Reading a minibinder interface on cysteine dioxygenase

How can a small protein grip a surface made mostly of loops, where greasy side chains lie among acidic groups and exposed backbone? This is the problem posed by a site on cysteine dioxygenase from Actinomycetes. Every structure here is predicted, and every outcome is computed from those structures rather than measured.

Target sequence: MKLSHDAVLPAGQLREIVETTATTPDSWRGEIKFDLYERHCVRLSRDAAHEVWLICWDIGQDTLLHDHGGSVGAFAVASGSLVEDYGTVGTDRLRTRRHAEGASVGFGADYLHNLVNVGMTPTVSIHAYSPPLRVMNFYCSLPSGTHHLRAIECDTPEPDTGVLEAEAAALRAALT

Starting binder: MRRRFRIVFFFDFTDEEDRQIFLKLEEKLEFLRDRAGRNPPALRAFERMIRVFEYLFYILRERGGAYNFRFDIREED

Folding the sequences together gives this model.
């Protein structure tokens, strides 16, 4: 690990990394697993500048709305599909797009999104972050805009978000 | 400490592909519901999946893909 470098990779380079990784399945095919209850995440590589993850999504699995704590990132859909709501931190409105197999996205440090598999088949995606994840901020989308819930220190894209579910529900109930 | 849930759906679809996606997701939702009362991971997955259904209904309604719909999930007892 080269701590003195503190180098980060730009989103465009991360996008090329996830595209290449997604089309080279010999390096990750053996790590595929679809868990019925939660996404399955495997770190494929990590160095001081970036990390790469395999994420397996059974149908109906999602993330909550989040950012990456200052890291830039990218992802590619290796098989299946994902629907994404996206914007930037501070936005009053999210956009929605669908990513078919082979699609990729690179994003900056202020990117805000959630992903969900509402397709007919499980999905496999490749994700990269620079620098490696240290924290994720989670948000709740309301008619009035996006609302920050809390930051969770983490070194995985699947932190325990159980407390956030109750907080979001309480906030929504207070608005009715 | 056994929690039980009832799921009630009423809806029609204008697109067969949307109907097939929904039916497949409904099967998983029912699978999770049947386990949610005794299995904390299944309960968490069930609660997350309810929100995915609400999201799907929102999208379909906005583009006219579903009509005559009701979606109600309630805890029994």
């Amino acid at each position: 690990m080269k701590l003195s470098h503190d180098a980060v990779l730009p989103a465009g380079q991360l996008r090329e990394i996830v595209e290449t990784t997604a089309t080279t399945p010999d390096s990750w095919r053996g790590e595929i697993k679809f868990d019925l209850y939660e996404r399955h995440c495997v770190r494929l590589s990590r160095d001081a500048a970036h990390e790469v993850w395999l994420i397996c999504w059974d149908i109906g699995q999602d993330t909550l709305l989040h950012d990456h704590g200052g890291s830039v990132g990218a992802f590619a859909v290796a098989s299946g599909s994902l629907v994404e709501d996206y914007g930037t931190v501070g936005t009053d409105r999210l956009r929605t797009r669908r990513h078919a197999e082979g699609a990729s996205v690179g994003f900056g440090a202020d990117y805000l999104h959630n992903l969900v598999n509402v397709g007919m088949t499980p999905t496999v995606s490749i994700h990269a972050y620079s620098p490696p994840l240290r924290v994720m901020n989670f948000y709740c989308s309301l008619p009035s805009g996006t609302h920050h819930l809390r930051a969770i220190e983490c070194d995985t894209p699947e932190p325990d978000t159980g407390v956030l579910e109750a907080e979001a529900a309480a906030l929504r109930a207070a608005l009715t | 400490m056994r929690r039980r849930f009832r799921i009630v759906f009423f809806f029609d679809f204008t697109d067969e592909e949307d109907r097939q996606i929904f039916l497949k997701l409904e099967e998983k939702l029912e699978f999770l519901r049947d386990r949610a009362g005794r299995n904390p991971p299944a309960l968490r997955a069930f609660e997350r999946m309810i929100r995915v259904f609400e999201y799907l209904f929102y999208i379909l309604r906005e583009r006219g893909g579903a009509y005559n719909f009701r979606f109600d999930i309630r805890e029994e007892d």

The 77-residue binder meets the site with two helices. The first lies along the target's Leu36, Ile59 and Met120, while the second runs from the target's Tyr37 past Asp62 to Val83. Mutations always refer to the binder, and each mutant is compared with the running best, initially the starting design.

Q: What does K28L/A45G/Y55E do?

A: It is predicted to destabilize the complex greatly, leaving no reliable pose. The binder gives up Lys28's salt bridge to target Asp58 and Ala45's packing on target Tyr37. Its Tyr55 ring, which covers target Val83 and Val116 and hydrogen-bonds to Asp85, becomes an acid that may repel that aspartate.

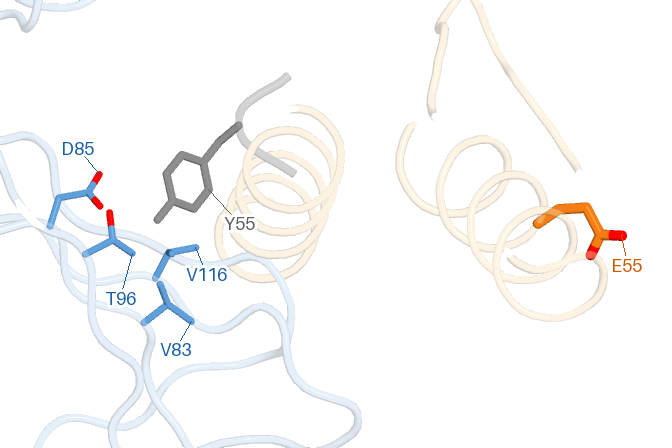
Y55E overlaid on the earlier pose near Val83, Asp85 and Val116, with the old side chain gray, the new one orange and target residues blue. Here and below, any dashes link polar atoms that lie close in one sampled model; the text counts only contacts that most of the models share.

Q: How does A42L/A45S/M49L fare?

A: It is far inferior by the score, and its placement is uncertain. Both binder alanines normally sit against target Tyr37, and Met49 rests on target Gly60. Leucine may crowd these close contacts, while serine adds polarity beside the ring.

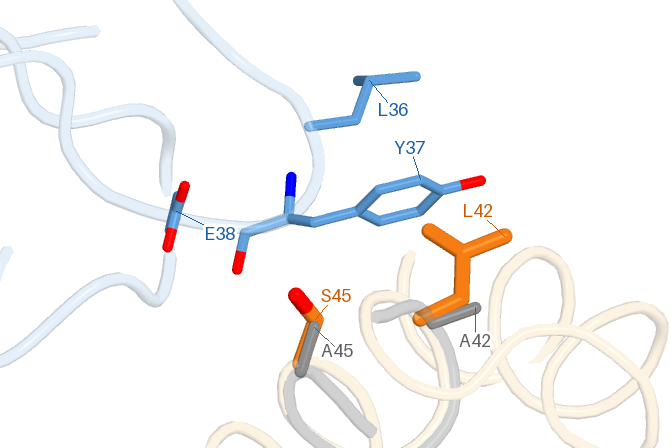
A42L/A45S overlaid on the earlier pose near target Leu36, Tyr37 and Glu38.

Q: What follows from K24W/L32F/R48F?

A: These mutations are expected to hurt badly, and no dependable pose emerges. Rings replace binder Lys24, on target Ile59 and Met120, and binder Leu32, on target Tyr37. Phenylalanine also cannot reproduce Arg48's salt bridges to target Asp62 and Glu165, though any of the three changes could be responsible.

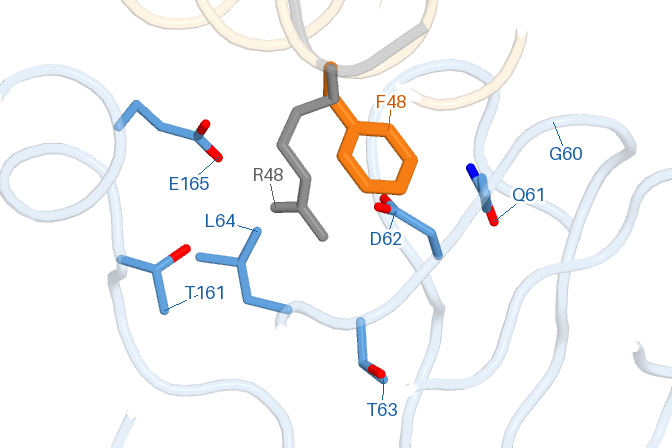
R48F overlaid on the earlier pose near target Asp62, Thr161 and Glu165.

Q: How does Q20K/K24Y/V52I compare?

A: By the score, it is much inferior. Binder Lys20 still meets target Met120, but Tyr24 loses that residue and Ile52 loses target Gly60. Binder Lys28 and Tyr55 also shed contacts, suggesting a shifted fit that new contacts with target Glu158 and Val118 do not offset.

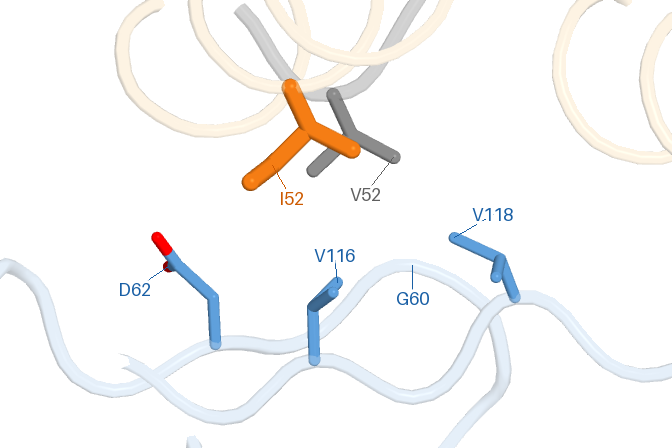
V52I beside target Gly60, Asp62, Val116 and Val118.

Q: What is the effect of Q20R/K24A/R61E?

A: The complex is predicted to be destabilized. Binder Arg20 only grazes target Met120, and position 61 has no lasting contact before or after. Ala24 loses Met120 and scarcely reaches target Ile59, suggesting that lysine's long hydrocarbon stem provides useful packing.

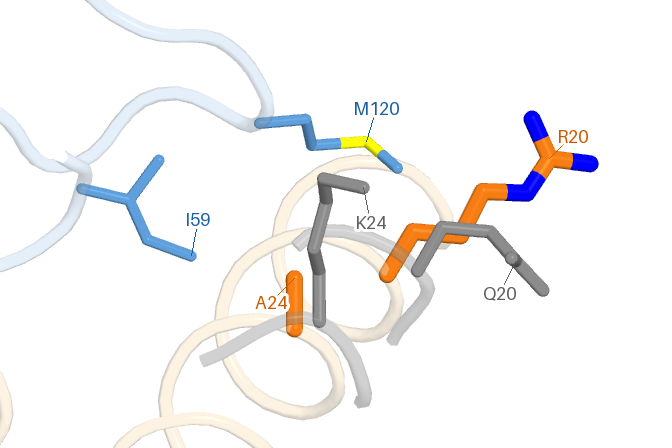
K24A/Q20R beside target Ile59 and Met120.

Q: What happens with Q20L/K24L/K28M?

A: This mutant is expected to hurt greatly and has no trustworthy pose. Greasy side chains might seem suited to the target's Met120 and Ile59, where the original residues pack. However, methionine cannot replace binder Lys28's salt bridge to target Asp58 or its hydrogen bonds to the Leu36 and Ile59 backbone.

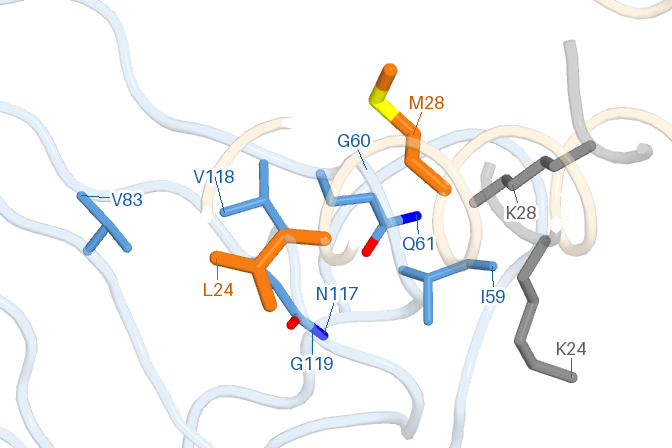
K28M/K24L overlaid on the earlier pose near target Ile59, Gly60 and Val118.

Q: Where does I21Y/L32Y/M49Y stand?

A: It is far inferior by the score, with no convincing pose. The original binder side chains pack on target Met120, Tyr37 and Gly60, respectively. Three broad, rigid rings may hold the helices too far from the surface.

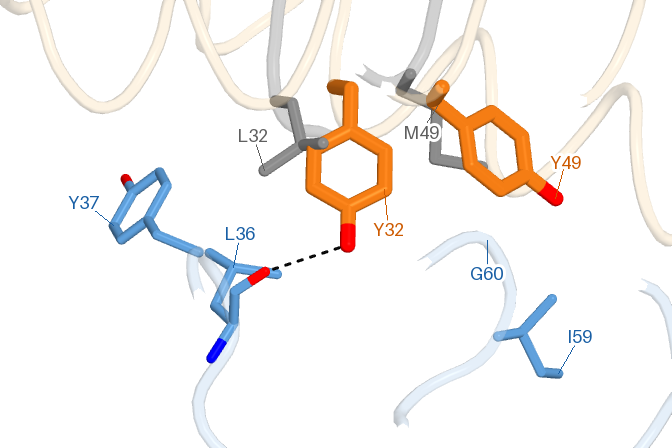
L32Y/M49Y with target Leu36, Tyr37, Ile59 and Gly60.

Q: What does K24L/K28R/N39P bring?

A: Strong destabilization is predicted, and the binder's position is unresolved. Arginine keeps binder Lys28's charge but may not match its geometry at target Asp58. Leu24 shortens the reach toward target Met120, and proline constrains a binder loop where Asn39 merely brushes target Tyr37, so the causes cannot be separated.

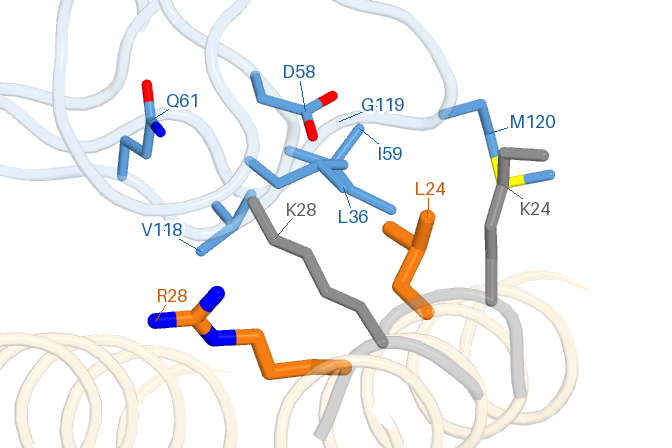
K28R/K24L overlaid on the earlier pose near target Leu36, Asp58, Ile59 and Met120.

Q: How does I21T/L25F/I59L fare?

A: It is predicted to stabilize the complex and becomes the running best. Binder Thr21 retains the contact with target Met120, while Phe25 keeps leucine's packing on target Ile59 and Val118 and adds Gly60. Binder position 59, previously without a steady contact, now reaches Val118 as leucine.

Elsewhere, binder Arg48 gains a salt bridge to target Glu158, and Lys28 loses its hydrogen bond to the target's Leu36 backbone. Fuller coverage of the nonpolar patch plausibly explains the gain, although no mutation is isolated.

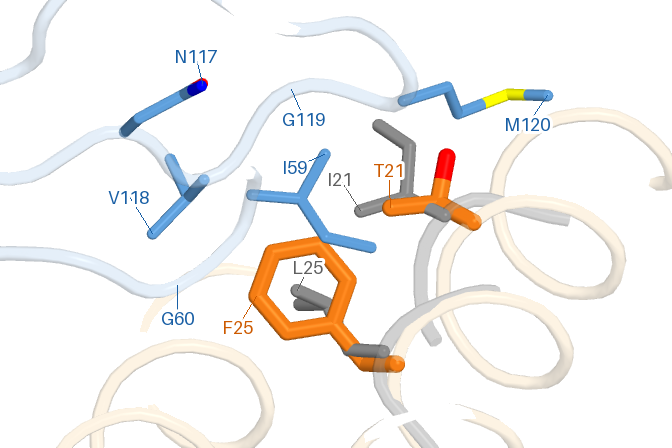
L25F/I21T beside target Ile59, Gly60, Val118 and Met120.

Q: What happens with F25Y/R51S/L56D?

A: The mutant is expected to hurt severely, and no firm pose is found. Binder Tyr25 brings a hydroxyl to the patch around target Ile59, and Asp56 puts charge where leucine skims target Val118. Serine also gives up binder Arg51's salt bridges to target Asp62 and Glu165.

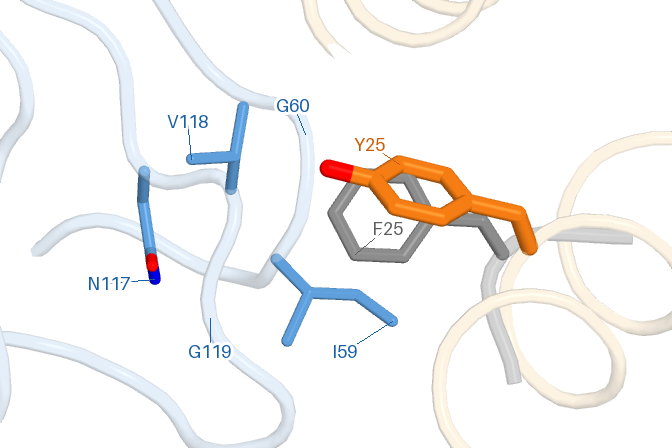
F25Y overlaid on the earlier pose near target Ile59, Gly60 and Val118.

Q: How does R19A/V52T/I73V compare?

A: The score marks it as far inferior, and its pose is unreliable. Of the binder residues replaced, only Val52 steadily touches the target, at Gly60, Asp62 and Val116. Threonine makes that contact more polar, but the other mutations could act indirectly, for example through the binder's fold.

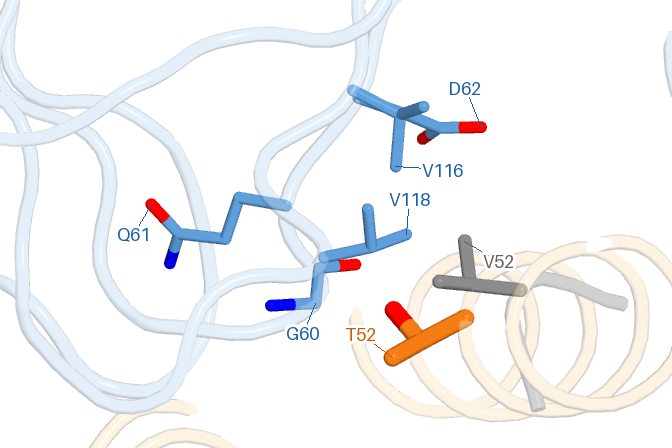
V52T overlaid on the earlier pose near target Gly60, Asp62 and Val116.

Q: What is the effect of F11A/Q20R/R38D?

A: It is superior by the score and takes over as the running best. Binder Arg20 packs on target Met120, as glutamine did, while loop positions 11 and 38 make no regular target contact. Binder Arg48 loses its bridge to target Glu158. The contacts do not explain the gain, and Q20R also appears in an earlier, inferior mutant.

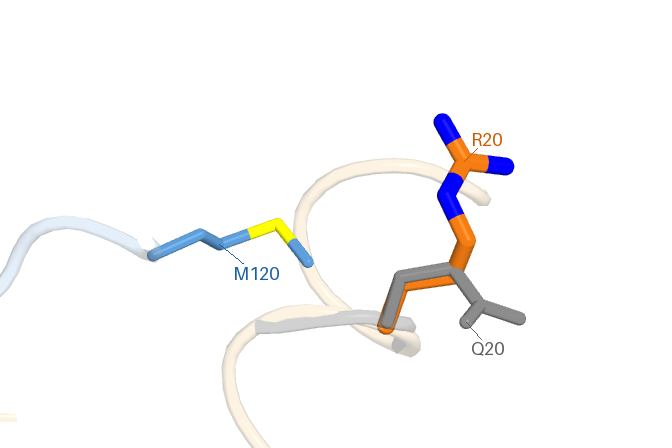
Q20R beside target Met120.

Q: What does F31L/E47L/R48T do?

A: The score is essentially unchanged, so the running best stays. Binder Leu31 still packs on target Leu36, and position 47 remains out of steady contact. Thr48 lacks arginine's salt bridges and only skims target Asp62 and Glu165. New contacts from binder Lys28, Leu32 and Arg35 to target Leu36 may compensate.

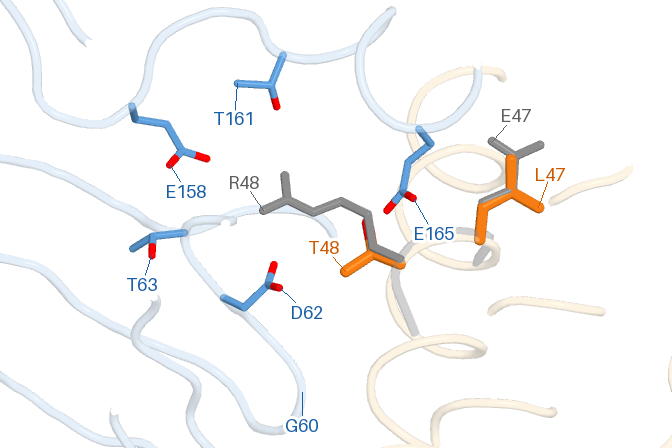
R48T/E47L near target Gly60, Asp62 and Glu165.

Q: What follows from D12R/P41K/V52T?

A: These mutations are expected to make little difference and are not kept. Binder Lys41 holds onto target Tyr37 and adds a salt bridge to Glu38, while position 12 has no steady contact. Binder Thr52 keeps valine's packing and hydrogen-bonds to the target's Gly60 backbone. Threonine can evidently fit here, so it need not be the cause of the earlier V52T mutant's poor result.

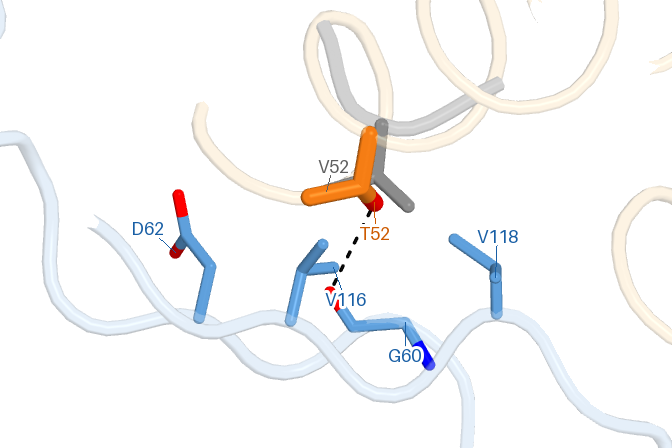
V52T beside target Gly60, Asp62, Val116 and Val118.

Q: Where does F25G/L32M/R48E stand?

A: It is predicted to destabilize the complex sharply, with no credible pose. Glycine removes the binder ring covering target Ile59, Gly60, Val118 and Gly119, and Met32 alters the packing partner of target Tyr37. Binder Glu48 would face the acidic Asp62 and Glu165, probably turning attraction into repulsion.

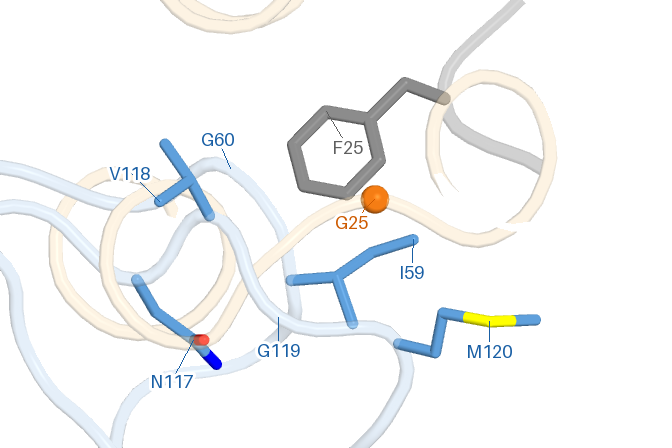
F25G overlaid on the earlier pose near target Ile59, Gly60, Val118 and Gly119.

The overall best carries I21T/L25F/I59L and F11A/Q20R/R38D. It is far superior to the start by the score, and its interface is modelled with confidence.

Final binder: MRRRFRIVFFADFTDEEDRRTFLKFEEKLEFLRDRAGDNPPALRAFERMIRVFEYLFYLLRERGGAYNFRFDIREED

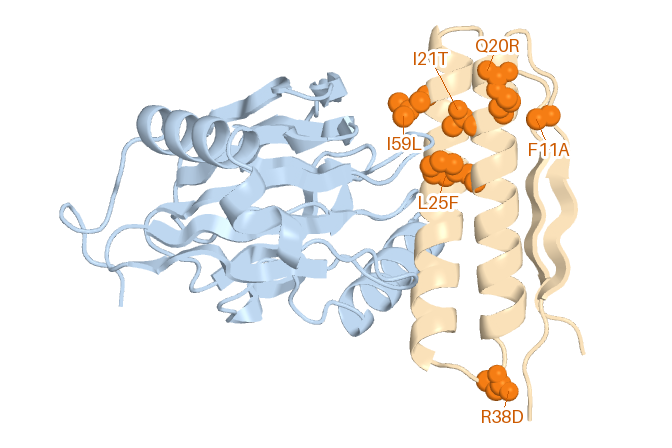
The final complex, with the target pale blue, the binder pale orange and side chains that differ from the start as orange spheres.

Since mutations always come in groups, preferences at single positions are inferences. The predictions favor nonpolar coverage of the target's Ile59, Gly60 and Val118, supplied by binder Phe25 and Leu59. They favor keeping binder Lys24 across target Ile59 and Met120, Lys28 at target Asp58, and Tyr55 over target Val83, Asp85 and Val116. Binder Leu32, Ala42 and Ala45 give compact packing around target Tyr37, Met49 rests on target Gly60, and position 52 accommodates valine or threonine.

Binder Arg48 and Arg51 complement target Asp62 and Glu165, although Thr48 is tolerated in one combination. The predictions argue against placing acids opposite the target's acids, trading the binder's interface lysines for greasy residues, introducing several bulky rings at once, or stripping the side chain from binder position 25.